The surface that the binder covers is made mostly of loops, where lysines, serines and asparagines lie beside exposed leucines. It belongs to a DUF2513 domain-containing protein from Veillonella, and the binder is a 65-residue minibinder that meets it with two helices.

Target sequence: MKIDYSLCRDILLTVQNSPLPSVNNNDSINFPDINRIIIDYHIHILVYNGLLSGKNASSKSRDYLYLDLALTHDGQQFVDLLSSDTIWNKVKDYAIQKAIPLTFDTLIHIAQSLL

Starting binder sequence: SPEDERGLAVILRVMKEATEYYLRNGLGDPVALRPFVEKMRSLMKLAGEVMDHMVEDAERKALQQ

Predicted starting complex, target first:
């Protein structure tokens, strides 16, 4: 499954907008018309890349289940830099123009260079 | 299965940690009770789903003998 970085940003924003320091688990994060399996996979990608922290409760009953999901320092930095749609679109357009691979690190570095 | 046992153990550990946190910090605070109960109910539901799958697996394997 290819990583959807726009979905990753939306997941991180959902966690940032929580009134509590963490959200209880994957089921706290929902988007209309996006399949649960896709959301769960992207939560796993964010934990694996160190943008979210969570307690791994994955099992045969449910792949990619995390409890007590919270932004890490890197996750907070990502959202702080890339929450603006204007900056987000400029960063993506710059990466395409320069043939820079999209990763969490490249997105952050491009955003920092535009400030 | 080992995956189910591991997942259940993590859920139970988080339930223990949430309970300890509530008992240490939430007693006497009427605002703390509802979020604690909601978290515990969600954890119980997730644990139940894992345990149901463990029973289904065991019953399926028994029928294959």

Every structure here is computed, and every gain, loss or tie is an estimate rather than a measurement. Each mutant is built on the best design so far, called the reference, and compared with it. Replacements are always in the binder, and the starting design is the first reference.

The first mutant is E3Q, in helix 1, where E3 rests against target K60. The replacement leaves a weaker predicted binder. The model cannot place it reliably on the target, so the new contacts are unknown. Glutamine keeps the size of glutamate but drops its charge, which suggests that attraction to the lysine is useful.

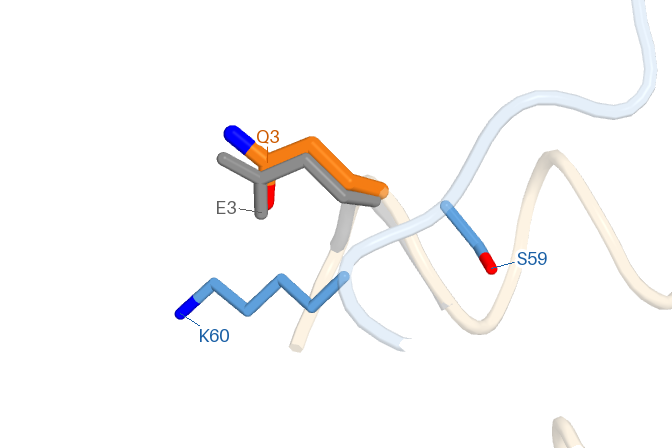
E3Q near target S59 and K60, with the old side chain gray, the new one orange and the target's residues blue. Throughout, dashed lines are the polar contacts of just the one model drawn; a bond that most other predictions lack is treated as absent in the text.

V14R and L46Q come together. V14, in helix 1, lies against target K55 and L67, and L46, in helix 2, against target N25 and L65. Predicted binding is down versus the reference, and no trustworthy pose emerges. Both replacements put polar groups beside a target leucine, and the arginine may also repel K55; either could be responsible.

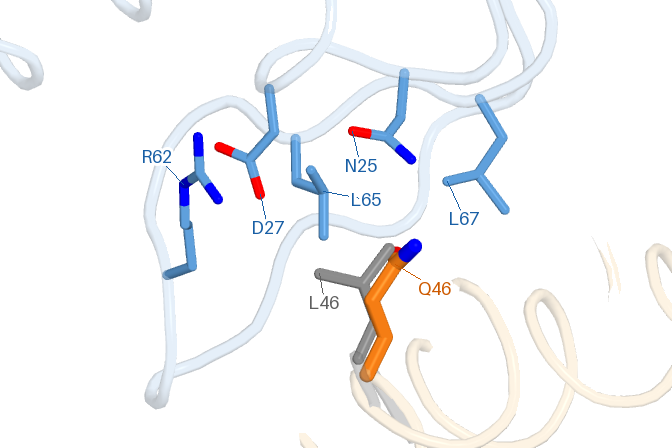
L46Q, laid onto the earlier design's pose, with target N25, D27, R62, L65 and L67.

The next mutant pairs E3Q with L46I, changing the residues that meet target K60 and target N25 and L65, respectively. Swapped into the reference, the pair impairs predicted binding, and the binder's position becomes uncertain. E3Q is already unfavorable alone, so this says little about the isoleucine.

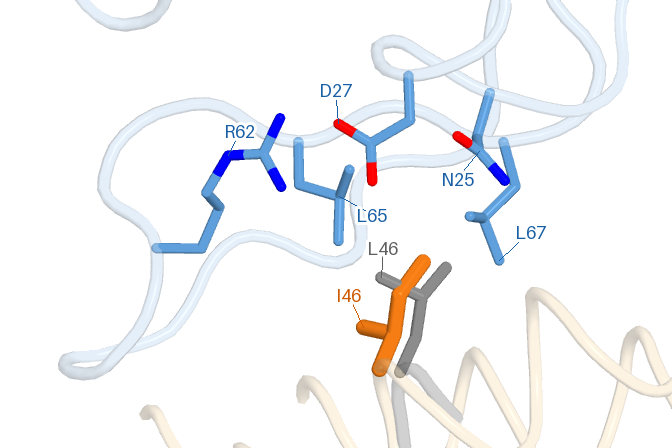
L46I with target N25, D27, R62, L65 and L67.

I11A and E49D alter the edge of the interface: I11, in helix 1, grazes target A57 and L67, while E49, in helix 2, brushes target S61. Once they are introduced, the binder is predicted to be weaker, with no dependable pose. Such light contacts hardly explain the loss. Aspartate's poorer fit in helices, or a gap left by the isoleucine, might contribute.

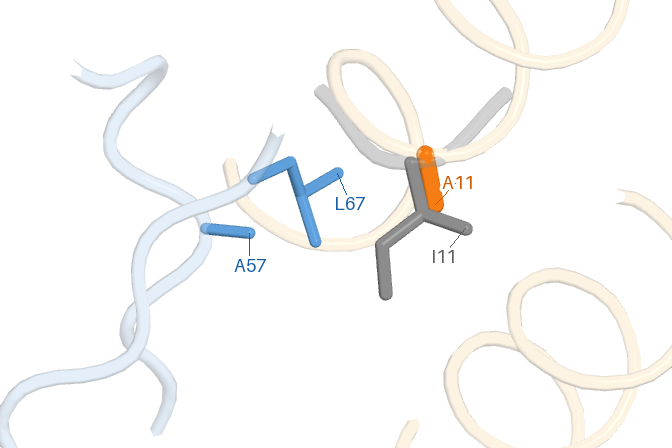
I11A with target A57 and L67.

V10W changes a helix 1 valine that sits against target K55, N56 and A57. It leaves the binder weaker in the model, and its placement is unresolved. Tryptophan is probably too bulky for a spot so close to the target's loop.

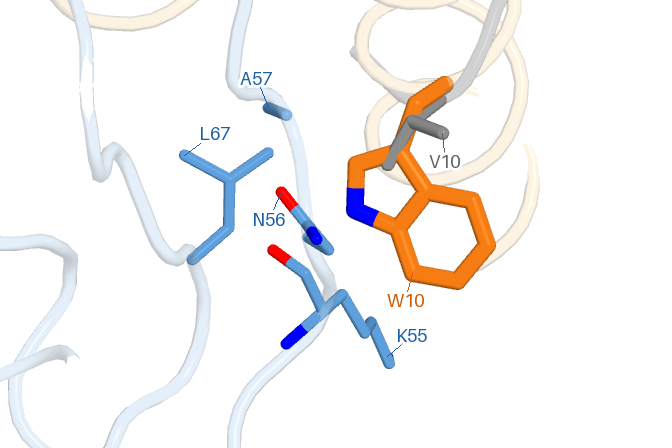
V10W, laid onto the earlier design's pose, with target K55, N56, A57 and L67.

E3N and V14E revisit the glutamate beside target K60 and the valine on target K55 and L67. Computed binding is down against the reference, again without a reliable complex. Asparagine removes the charge near K60 and glutamate brings a charge to a hydrophobic contact, but their effects cannot be separated.

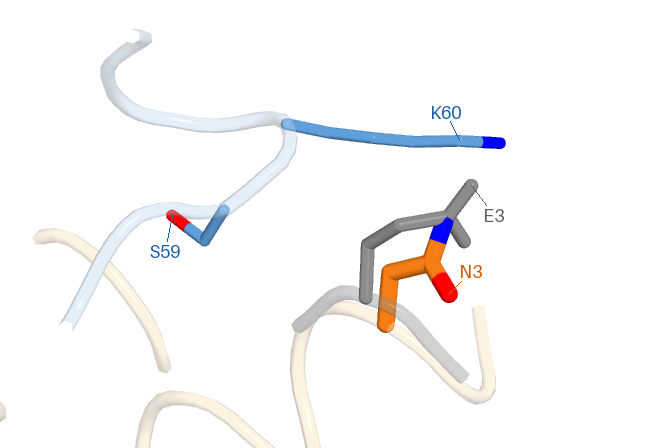
E3N, laid onto the earlier design's pose, with target S59 and K60.

Y21H, in helix 1, and P35L, in helix 2, replace residues that have no lasting contact with the target. Together they greatly boost predicted binding, and this mutant becomes the reference. L35 now settles against target L20, H21 still makes no steady contact, and binder V14 loses touch with target K55. The leucine pairing is the likeliest cause, and removing a proline may also steady the helix, though a share for Y21H cannot be excluded.

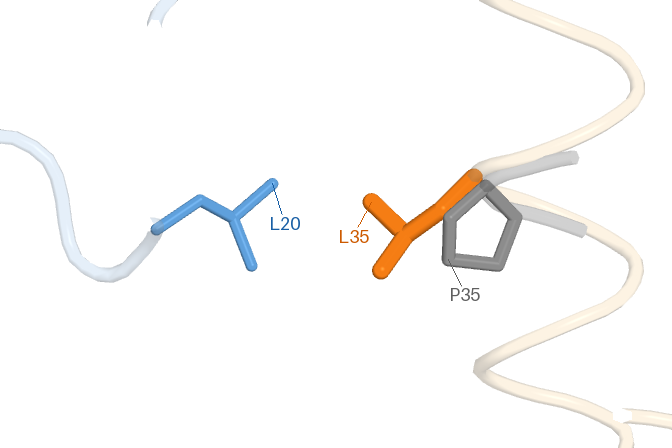
P35L with target L20.

G7A comes with L35P. G7, in helix 1, only skims target A57 and S58, while L35 leans on target L20. With both introduced, the binder becomes weaker by prediction, so the reference stands. A7 fits against target A57 and S59, but P35 has no hold on L20, and binder V10 loses target N56 and A57. Giving up the leucine contact plausibly outweighs anything the alanine adds.

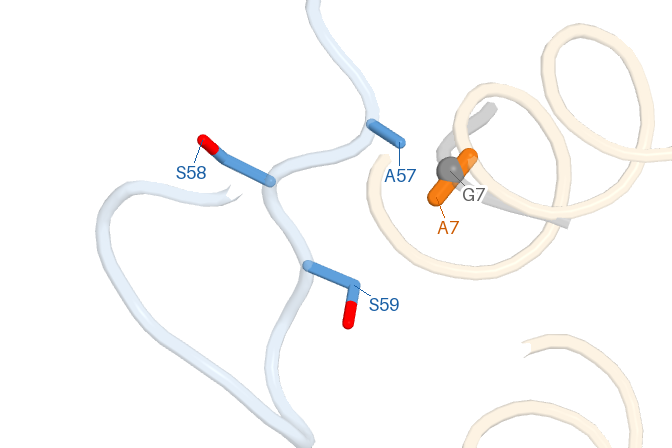
G7A with target A57, S58 and S59.

E17F replaces the helix 1 glutamate that forms a salt bridge with target K55. It leaves a much weaker predicted binder, which the model cannot dock with any certainty. An aromatic ring cannot pair with the lysine's charge, so the bridge appears to be an important anchor.

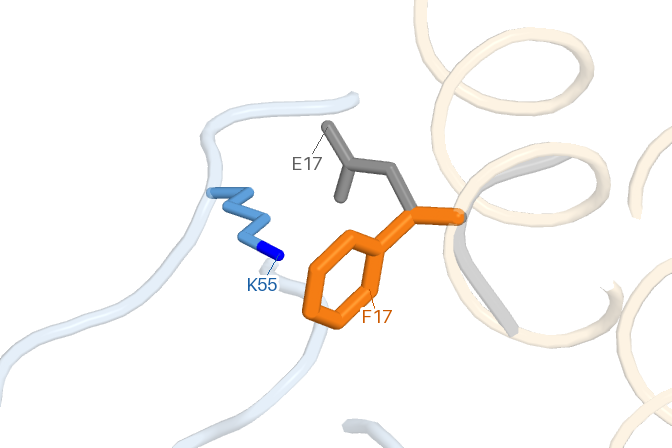
E17F, laid onto the earlier design's pose, with target K55.

K39S and E49S both fall in helix 2. K39 lies along target N24 and forms a salt bridge with target D68, whereas E49 just reaches target S61. Predicted binding is far down versus the reference, and no clear pose remains. Serine is short and uncharged, so loss of the bridge is the natural suspect, although E49S may also cost something.

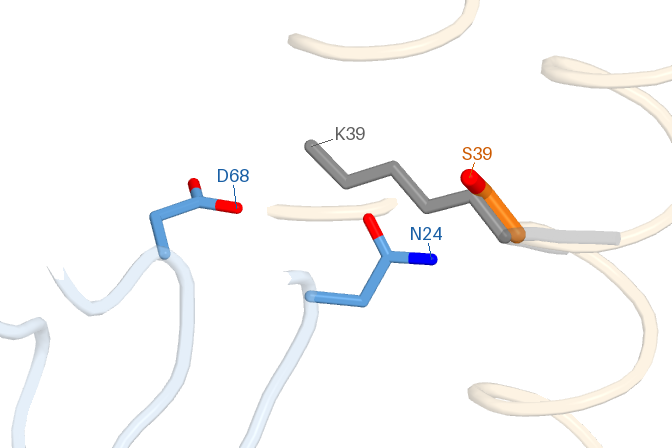
K39S, laid onto the earlier design's pose, with target N24 and D68.

H53F changes the helix 2 histidine that rests on target K60 and S61. Swapped in, it boosts predicted binding and is carried forward into a new reference. F53 touches the same residues, so the contacts alone do not explain the gain. A nonpolar ring may simply sit better against the hydrocarbon part of the lysine.

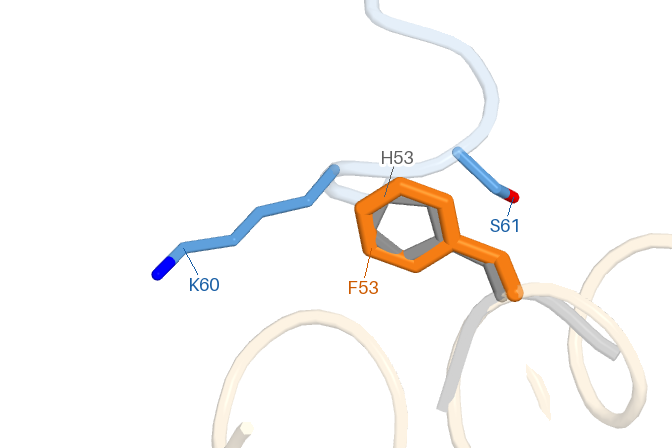
H53F with target K60 and S61.

S1D alters the loop at the binder's N-terminus, where S1 touches target K60. Once it is introduced, the binder is predicted to be neither tighter nor weaker, and the reference is unchanged. D1 keeps the contact and adds a salt bridge to K60. At an exposed chain end, competition from water may leave such a bridge worth little.

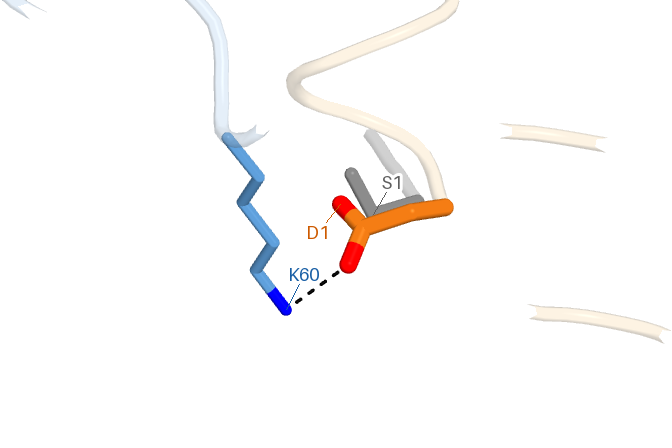
S1D with target K60.

L35R replaces the leucine that meets target L20. It leaves the binder weaker in the calculation. R35 still lies against L20, but its charged tip is presumably a poorer partner for a hydrophobic side chain. With nothing else changed, this supports a role for leucine itself, beyond the removal of proline.

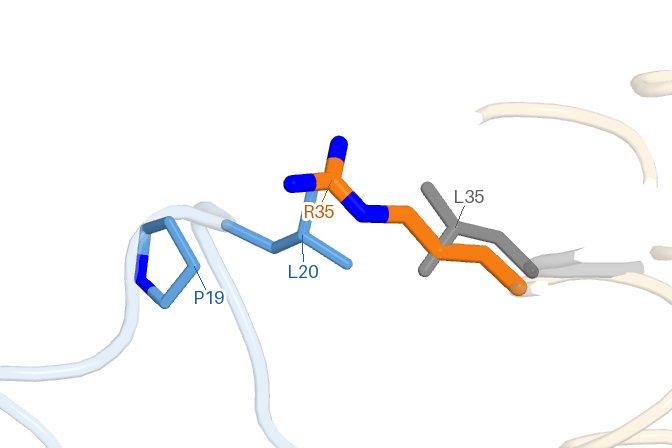
L35R with target P19 and L20.

L46I and F53W change the helix 2 residues that cover target N25 and L65 and target K60 and S61, respectively. Modelled binding is sharply down from the reference. Both new side chains keep the same partners, so the contacts offer no explanation. Isoleucine's branching near the backbone or tryptophan's bulk could spoil the fit.

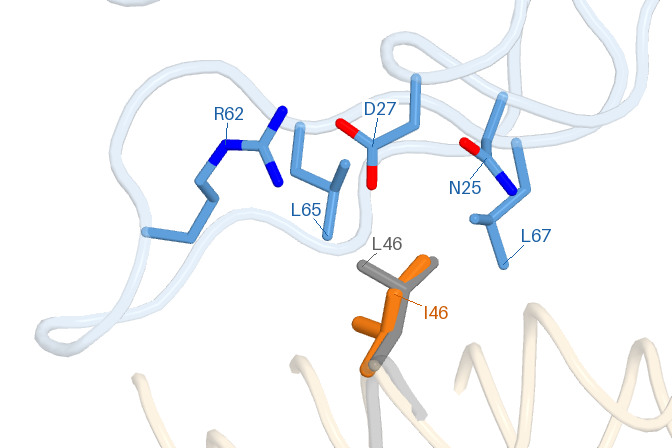
L46I with target N25, D27, R62, L65 and L67.

E3G and V14D come next. In this reference E3 only brushes target S58, S59 and K60, and V14 rests on target L67. The pair severely impairs predicted binding. G3 no longer reaches K60. D14 stays against L67 and gains a salt bridge with target K55, but also sits near the like charge of target D68. Binder D4 now leans on K60, while binder V10 loses target K55 and N56. Charge repulsion, poorer packing and a helix loosened by glycine could each outweigh the new bridge.

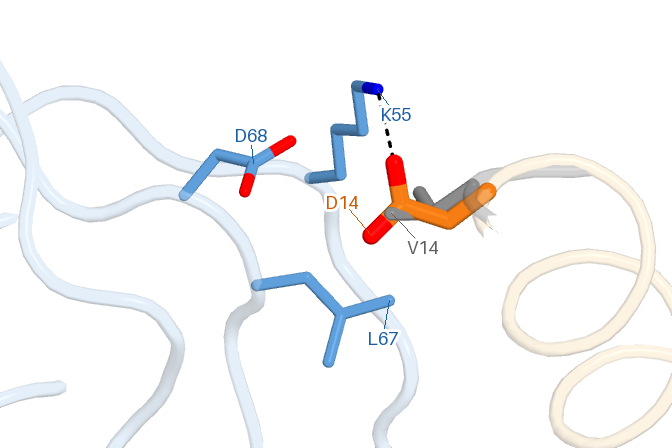
V14D with target K55, L67 and D68.

S1D and G7A are combined, at the serine touching target K60 and the glycine skimming target A57 and S58. Once both are in, the binder becomes tighter by prediction, and this is the new reference. D1 bridges to K60 and A7 nestles against A57. Binder R6 gains hydrogen bonds to the backbone of target N56 and S58, while binder V10 loses N56. Since S1D alone is neutral, G7A seems to make the difference, at least with D1 present and L35 retained. Its methyl group may fill a small gap and firm up the helix.

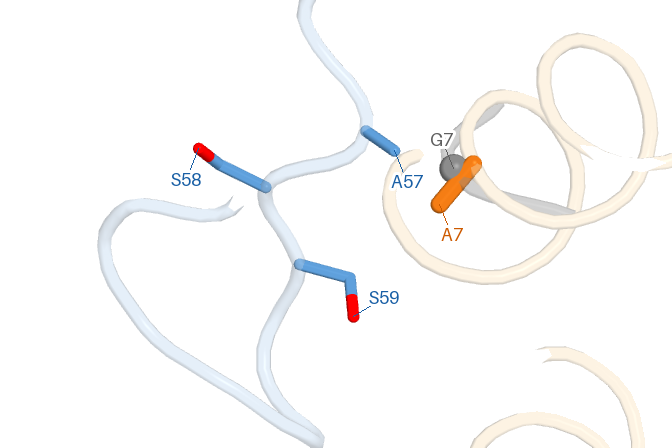
G7A with target A57, S58 and S59.

V31E and F36L replace helix 2 residues with no persistent target contact. They leave an equally good predicted binder, and the reference is kept. Neither new side chain engages the target, which probably explains the tie.

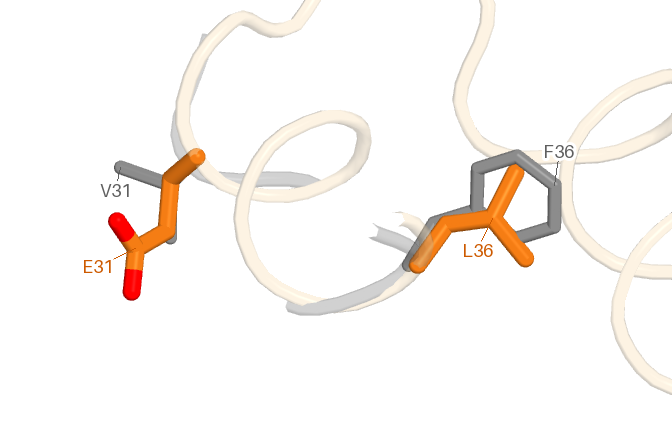
V31E and F36L, with no target residue close enough to be drawn.

The best design overall carries S1D, G7A, Y21H, P35L and H53F. It is predicted to bind far better than the start, and its interface is modelled with confidence.

Final binder sequence: DPEDERALAVILRVMKEATEHYLRNGLGDPVALRLFVEKMRSLMKLAGEVMDFMVEDAERKALQQ

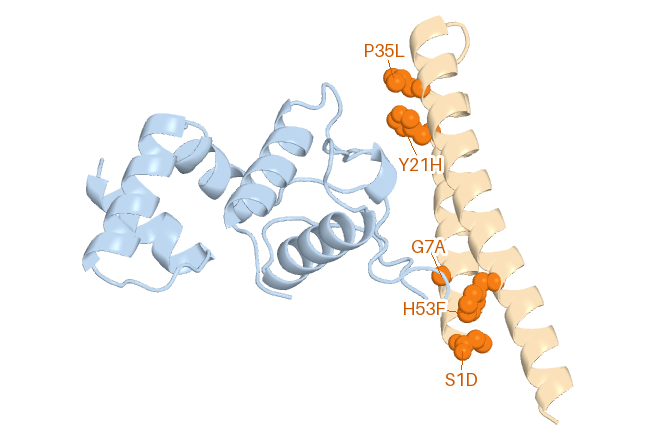
The whole final complex, with the target pale blue, the binder pale orange and the side chains that differ from the start as orange spheres.

The predictions favor a binder that covers the target's exposed leucines with aliphatic side chains: L35 on target L20, V14 and L43 on target L67, and L46 on target L65. They also favor complementary charges, with binder E17 facing target K55 and binder K39 facing target D68. Around target K60, they prefer phenylalanine at binder position 53 and glutamate at 3, while aspartate at 1 adds little alone. Along the target loop from K55 to S58, compact binder residues suit best, alanine at 7 and valine at 10. Binder D4, R6 and S42 supply hydrogen bonds in the final model, though their worth is untested.

The clearest things to avoid, by these predictions, are tryptophan at binder position 10, arginine at 35, and loss of the acid at 3 or 17. Charges at 14, replacements at 46 or 49, alanine at 11, proline at 35, serine at 39 and tryptophan at 53 also look unfavorable, though that evidence comes only from paired changes.